Side-chain requirements of a minibinder for an ELM2 domain-containing protein

The surface that the binder covers on this ELM2 domain-containing protein from Alkaliphilus centres on a short helix bearing leucine, proline, methionine and glutamine side chains. A strand and a charged loop adjoin it, and the surface continues onto the end of the target's last helix. The binder is a helical miniprotein of 71 residues. All structures and binding effects described here are computed, and none has been measured.

Target sequence: MMELQLAKNKLVADNYTCVVVSKGVVCYTSVEKGIKPLMLPLMQDKNIFSNMVLADKIIGKAAALLVIYSGITKVYADTMSSEAKKIFEKNNVHYEYQVEVPYILNRDKTSICPIEKLVEKIDSPDDAYNEIKEFLIK

Starting binder sequence: NSNLTYKEVVRLAFAQRQKAASFGPKRRAAFLRRMRRQLRPLLEAAKKRAGGKGSKKFEDLFEAIFRDEDY

The predicted pose of the binder on its target:
């Protein structure tokens, strides 16, 4: 799995939070935390990540639903939530991770991430995208 | 630069957010405020040239790009 290993290596070596690879080339990176690294490009062009490969520091349920929405086919995460795994298994997305956690917490580790709470009862990728979009634009 | 479309203005805005991602919090906040101020007139000019049609999507995205909160 050459593209996924490239994405993972780039994520780790250069301390990015998000790396996307297409056709053997790193085509997108971010150092920002949260859901905006995926959402802001998707809001500009829904097909921007289609058939590409993602490495990310943290993949929770929200990011997993956006992966399905976007057409990303393979993912790696340093930390992956149990709900994200279920989403990928249901949708036949290839996934790898270092550590599994039951919940993705907010930055201060005082509660569940607000975006994870927002999508807690959502299973449709389209619905998740729309709810997150509305949350970001208020 | 004077006749940019909505999409081109939003692309420029996103590039500025990407540049600021490595800044410390104070520098990042000041930079994003300055960039929003400099790019907002370009978005308004694109809106006028399009007669206001289809502007809401790009106005919402422009503002989301310049919000400095992590989620």
């Amino acid at each position: 799995m050459m593209e996924l290993q490239l994405a993972k290596n780039k994520l780790v070596a250069d301390n990015y939070t998000c790396v996307v690879v297409s056709k053997g080339v790193v085509c997108y990176t971010s150092v920002e935390k949260g859901i905006k690294p995926l959402m802001l490009p998707l809001m500009q062009d829904k097909n921007i990540f289609s058939n590409m490969v993602l490495a990310d520091k943290i993949i929770g349920k929200a990011a997993a639903l956006l992966v399905i929405y976007s057409g990303i086919t393979k993912v790696y995460a340093d930390t992956m939530s149990s709900e994200a795994k279920k989403i990928f298994e249901k949708n036949n997305v290839h996934y790898e991770y270092q550590v599994e956690v039951p919940y993705i917490l907010n930055r201060d580790k005082t509660s569940i991430c607000p975006i994870e709470k927002l999508v807690e009862k959502i299973d449709s990728p389209d619905d998740a995208y729309n709810e997150i979009k509305e949350f970001l634009i208020k | 630069n004077s006749n940019l479309t909505y999409k081109e203005v939003v692309r420029l805005a996103f590039a500025q957010r990407q540049k600021a991602a490595s800044f410390g919090p104070k520098r990042r906040a000041a930079f994003l405020r300055r960039m929003r101020r400099q790019l907002r007139p370009l978005l308004e000019a694109a809106k006028k040239r399009a007669g206001g049609k289809g502007s809401k999507k790009f106005e919402d995205l422009f503002e989301a790009i310049f919000r400095d909160e992590d989620y």

The binder meets the target mainly through its first helix, its third helix and the loop that forms its tail. Each variant carries one substitution and is compared with the reference, the best design up to that point, which is initially the starting binder.

According to the structural model, R to E at position 17 leaves binding about the same. In the binder's first helix, R17 forms a salt bridge with target E32 and rests against target L40, but lies near the like charge of target K36. Glutamate reverses the arrangement, pairing with K36 while sitting against E32, and the pose shifts. One attraction and one repulsion remain, which may explain the even result. The reference keeps arginine.

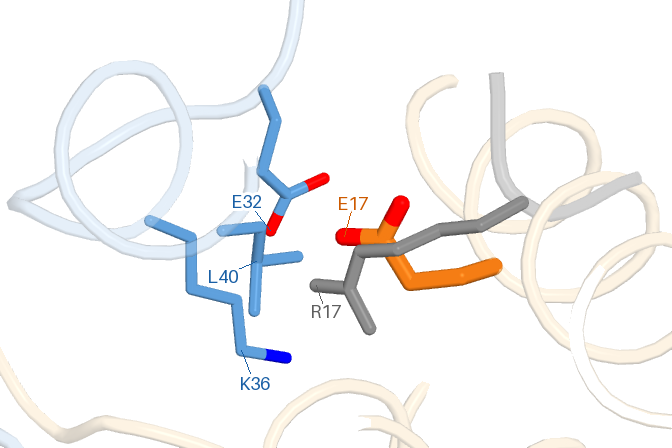
R to E at position 17 beside target E32, K36 and L40, with the old side chain gray, the new one orange and target residues blue. Here and below, any dashes link polar atoms that lie close in one sampled model; the discussion ignores those that don't recur across predictions.

Under Y to F at position 71, predicted affinity goes down. This last residue of the binder makes a backbone hydrogen bond with target I35 and lays its ring against target I115 and F135. Phenylalanine, which lacks only the hydroxyl, preserves these contacts and adds target K36 and L136. The contacts do not explain the decline, and tyrosine stays.

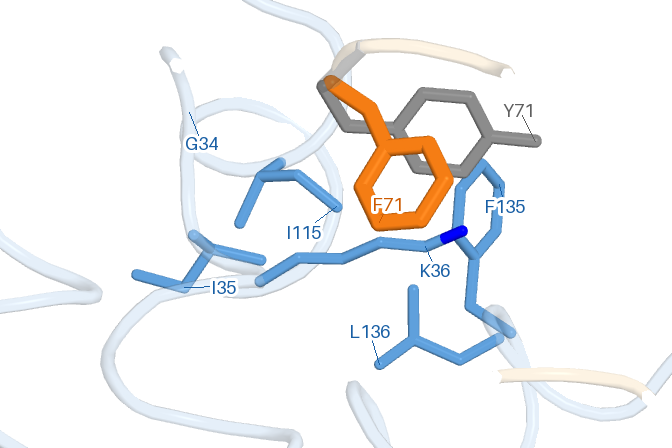
Y to F at position 71, with target G34, I35, K36, I115, F135 and L136.

With A to V at position 64, the complex is expected to be more stable. Alanine, in the binder's third helix, only grazes target K36, L40, L136 and I137. Valine reaches far enough to settle against the three hydrophobic members of that group, and binder R67 gains a hydrogen bond to the backbone of target I137. The added methyl groups probably fill a nonpolar gap. This variant becomes the reference.

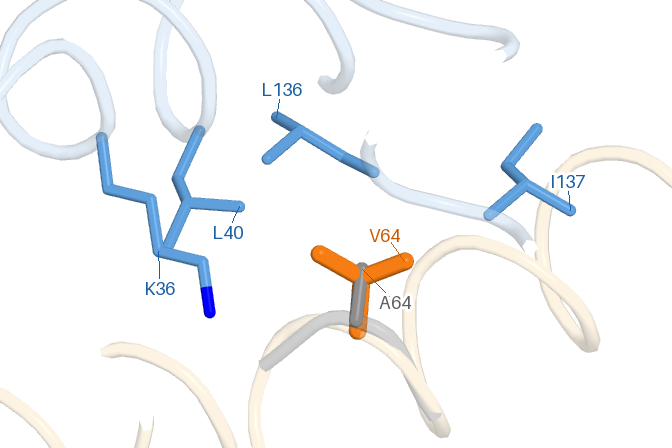
A to V at position 64, with target K36, L40, L136 and I137.

The computed effect of F to M at position 14 is detrimental. From the first helix, the binder's phenylalanine spans target Y28, L40, P41 and Q44. Methionine retains only L40, and binder Q18 loses its hydrogen bond to the backbone of target T29. A slender, flexible chain seems unable to cover the area that a flat ring does, and the substitution is dropped.

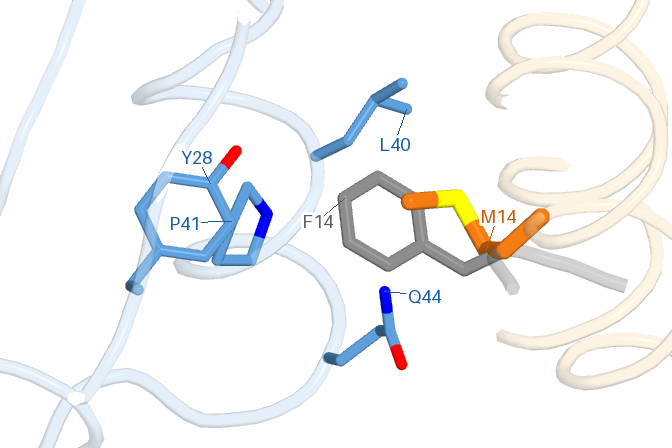
F to M at position 14, with target Y28, L40, P41 and Q44.

The variant with I to V at position 65 shows greatly reduced binding in the model. Isoleucine in the third helix presses against target L40, whereas valine, shorter by one carbon, scarcely reaches it. Binder R17 also loses touch with L40. The size of the penalty suggests that close enclosure of this leucine matters, and isoleucine is retained.

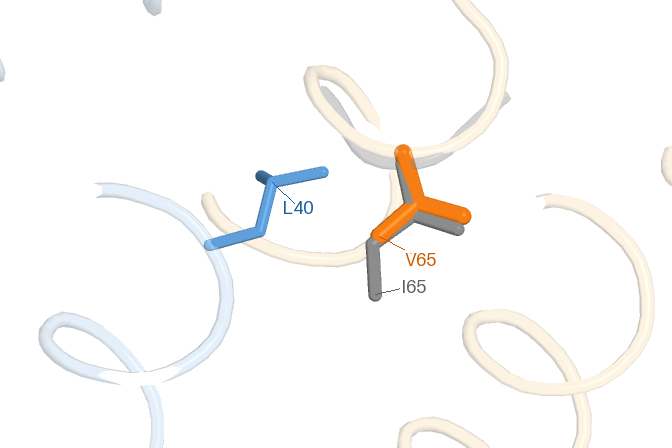
I to V at position 65, with target L40.

Predicted binding after L to F at position 61 is far worse than that of the reference. The binder's leucine, also in the third helix, fits against target M43 and Q44. With phenylalanine the model finds no reliable placement for the binder, so new contacts cannot be described. The rigid ring may not fit the space that leucine occupies, and it is not adopted.

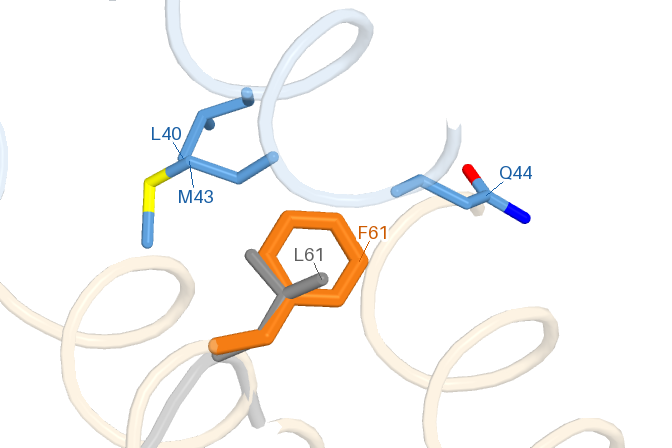
L to F at position 61, with target L40, M43 and Q44.

In the model, D to E at position 60 leaves binding essentially unaffected. Both acidic side chains lie against target I137 from the third helix, and neither forms a salt bridge with the target. The extra methylene apparently offers nothing new, so the reference keeps aspartate.

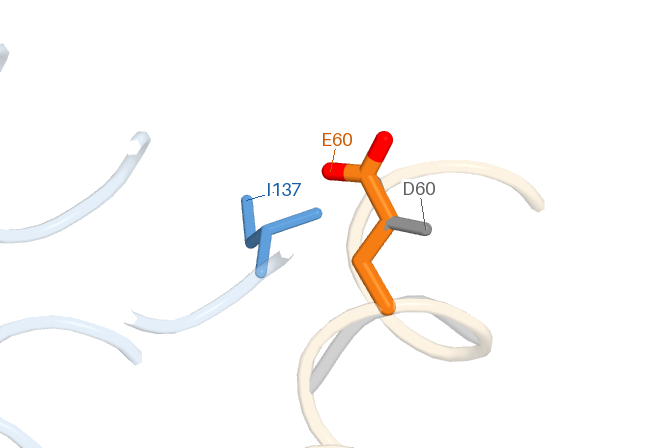
D to E at position 60, with target I137.

Under F to P at position 14, predicted affinity falls sharply. The ring that covers target Y28, L40, P41 and Q44 is gone, and the bound arrangement becomes too uncertain to interpret. Proline lacks the amide hydrogen needed for helical hydrogen bonding, so it may distort the first helix as well as remove contact area. The variant is set aside.

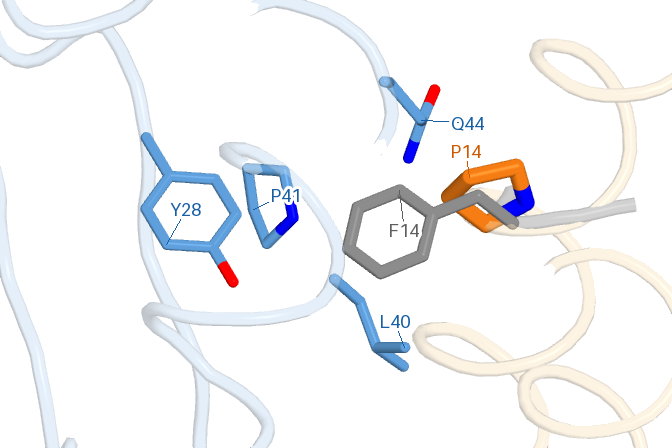
F to P at position 14, laid onto the earlier design's pose, with target Y28, L40, P41 and Q44.

If the binder acquires R to D at position 17, the complex is expected to be less stable. Arginine's salt bridge with target E32 and its contact with target L40 disappear, leaving aspartate near the like charge of E32. Unlike glutamate, this shorter acid makes no compensating bridge to target K36, a plausible reason for their different outcomes. Arginine remains.

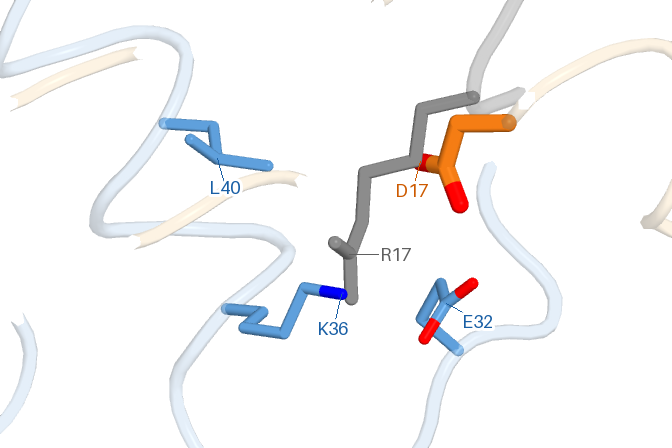
R to D at position 17, with target E32, K36 and L40.

The modelled effect of F to L at position 14 is unfavorable. Like methionine, leucine touches target L40 but gives up Y28, P41 and Q44, and binder V10 also parts from Q44. Hydrophobic character alone appears insufficient without the breadth of the ring, so phenylalanine stays.

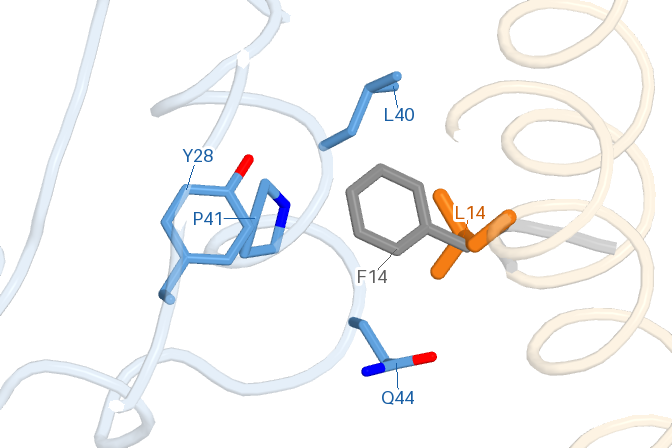
F to L at position 14, with target Y28, L40, P41 and Q44.

The variant with R to K at position 17 shows much weaker predicted binding. Lysine preserves the salt bridge to target E32 and the unfavorable proximity to target K36, but loses L40. Nearby, binder V10 and F14 separate from target Q44, and F14 from P41 too. Charge alone evidently does not govern this position, although the contacts do not fully explain why lysine fares so much worse than glutamate. The reference is unchanged.

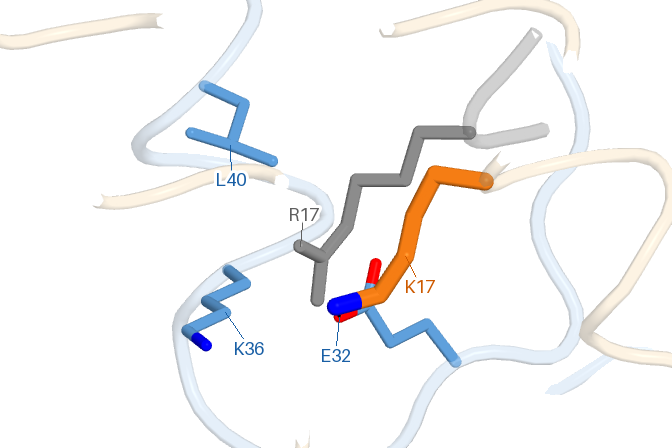
R to K at position 17, with target E32, K36 and L40.

Computed binding after F to R at position 14 is worse than that of the reference. Arginine touches target P41 and hydrogen bonds to Q44, but abandons Y28 and L40, and binder R17 also leaves L40. The polar contact seems a poor exchange for broad aromatic packing, and it is not carried forward.

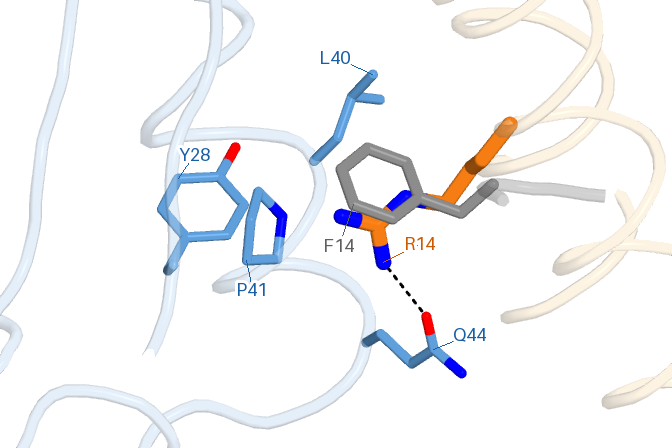
F to R at position 14, with target Y28, L40, P41 and Q44.

According to the model, R to D at position 67 greatly decreases binding. In the binder's tail, R67 hydrogen bonds through its own backbone to target K36 and through its side chain to the backbone of target L136, I137 and K138. The aspartate variant yields no dependable bound structure. Arginine probably caps the exposed carbonyls at the end of the target's last helix, which a short, negative side chain cannot do, and it is kept.

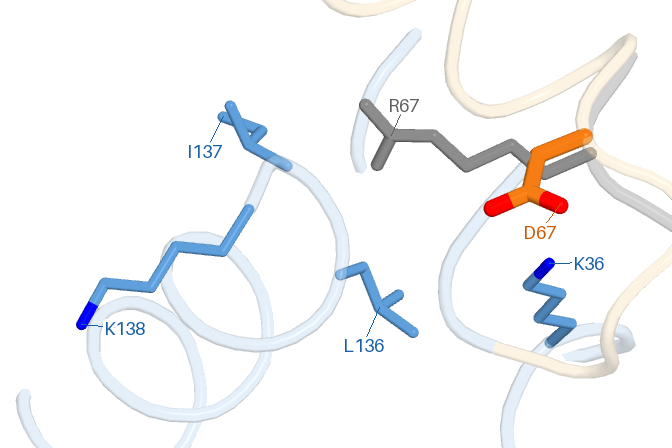
R to D at position 67, laid onto the earlier design's pose, with target K36, L136, I137 and K138.

Under L to M at position 61, predicted affinity drops steeply. Methionine still meets target M43 and Q44, but binder V10 loses Q44 and binder F14 loses Y28 and P41. The same losses accompany the neutral glutamate variant at position 17, so they are an incomplete explanation. Taken with the phenylalanine result, this suggests that leucine's particular shape matters, and leucine stays.

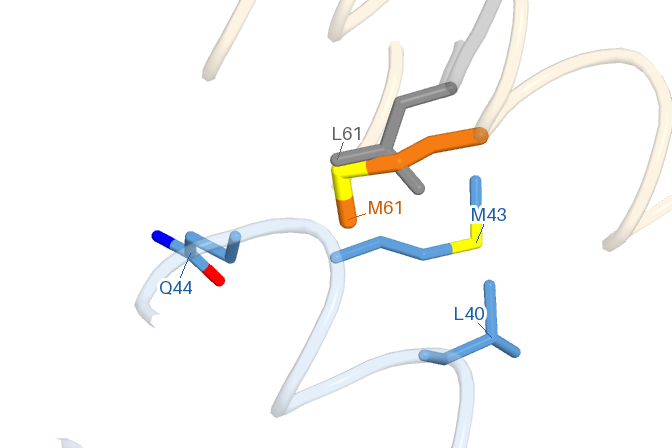
L to M at position 61, with target L40, M43 and Q44.

With V to Y at position 10, the complex is expected to be far less stable. Valine in the first helix simply rests against target Q44. Tyrosine keeps that contact and adds hydrogen bonds to Q44 and the backbone of target L40, while binder F14 loses its contact with Q44. The larger ring may intrude on its neighbor's packing at a cost the new bonds do not repay. Valine is retained.

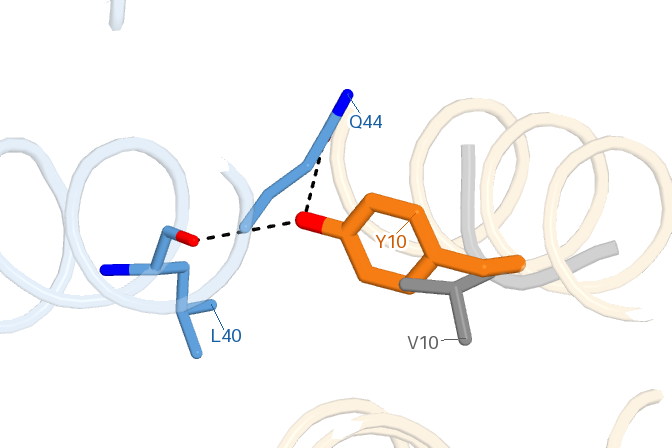
V to Y at position 10, with target L40 and Q44.

The predicted effect of Y to D at position 71 is roughly neutral. In the current reference, tyrosine makes backbone hydrogen bonds with target I35 and K36 and lies against target P114, I115 and F135. Aspartate holds no lasting contact, and binder R67 loses its backbone bond to K36. The contacts do not explain why this is tolerated when phenylalanine is not. With no gain, tyrosine remains.

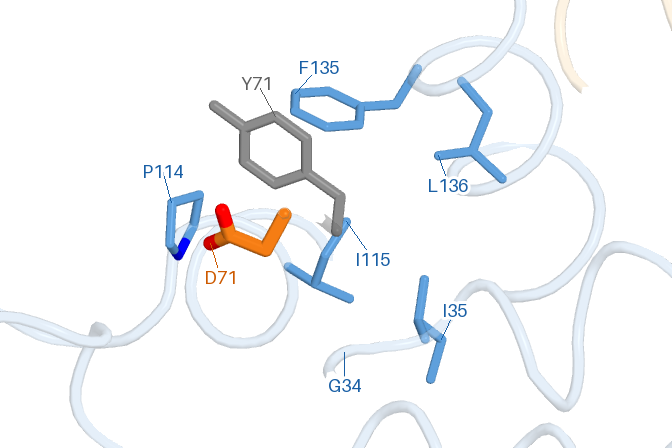
Y to D at position 71, with target G34, I35, P114, I115, F135 and L136.

The variant with D to N at position 70 shows improved binding in the model. Aspartate in the tail forms a salt bridge with target R107, whereas neutral asparagine only brushes target E32, K33 and R107. Binder V64 meanwhile gains a backbone hydrogen bond to target K36. Removing a negative charge near E32, or letting the tail settle differently, may outweigh the lost bridge. This variant becomes the reference.

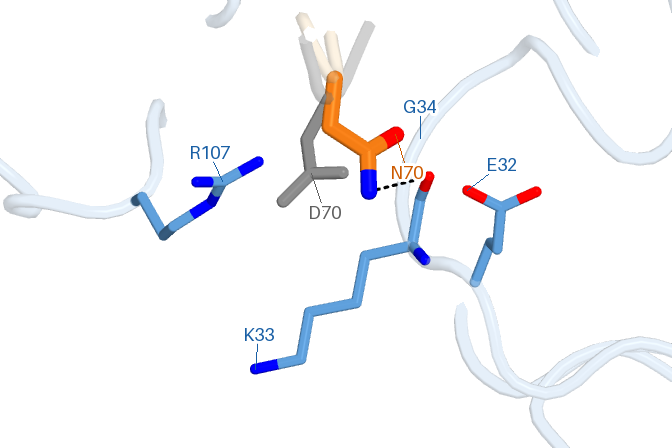
D to N at position 70, with target E32, K33, G34 and R107.

The best design overall therefore carries A to V at position 64 and D to N at position 70. It is predicted to bind far better than the starting binder, and its interface is modelled with confidence.

Final binder sequence: NSNLTYKEVVRLAFAQRQKAASFGPKRRAAFLRRMRRQLRPLLEAAKKRAGGKGSKKFEDLFEVIFRDENY

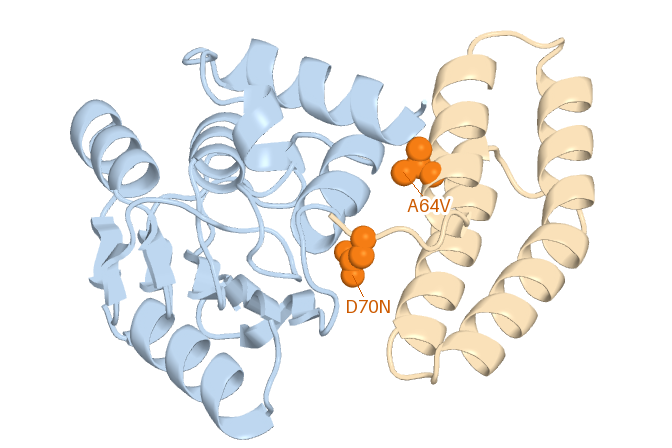
The final complex, with the target pale blue, the binder pale orange and the side chains that differ from the start as orange spheres.

The predictions favor a binder that closely surrounds target L40 and its neighbors with nonpolar side chains of the appropriate shape. They call for a broad phenylalanine ring at binder position 14, a compact valine at 10, leucine at 61 against target M43 and Q44, isoleucine at 65, and valine at 64 to join target L40 with L136 and I137. Among the polar positions, they favor arginine at 67 for the target's exposed backbone, arginine or glutamate at 17 between target E32 and K36, and neutral asparagine at 70. Position 60 accepts either acid, and position 71 accepts tyrosine or aspartate.

The same predictions argue against giving up the ring at 14, especially for proline, shortening 65, enlarging 10 to tyrosine and placing aspartate at 67 or 17. Even seemingly conservative choices, such as lysine at 17, methionine at 61 and phenylalanine at 71, are disfavored. On this surface, a close fit appears to be a better guide to predicted affinity than the addition of hydrogen bonds or the preservation of salt bridges.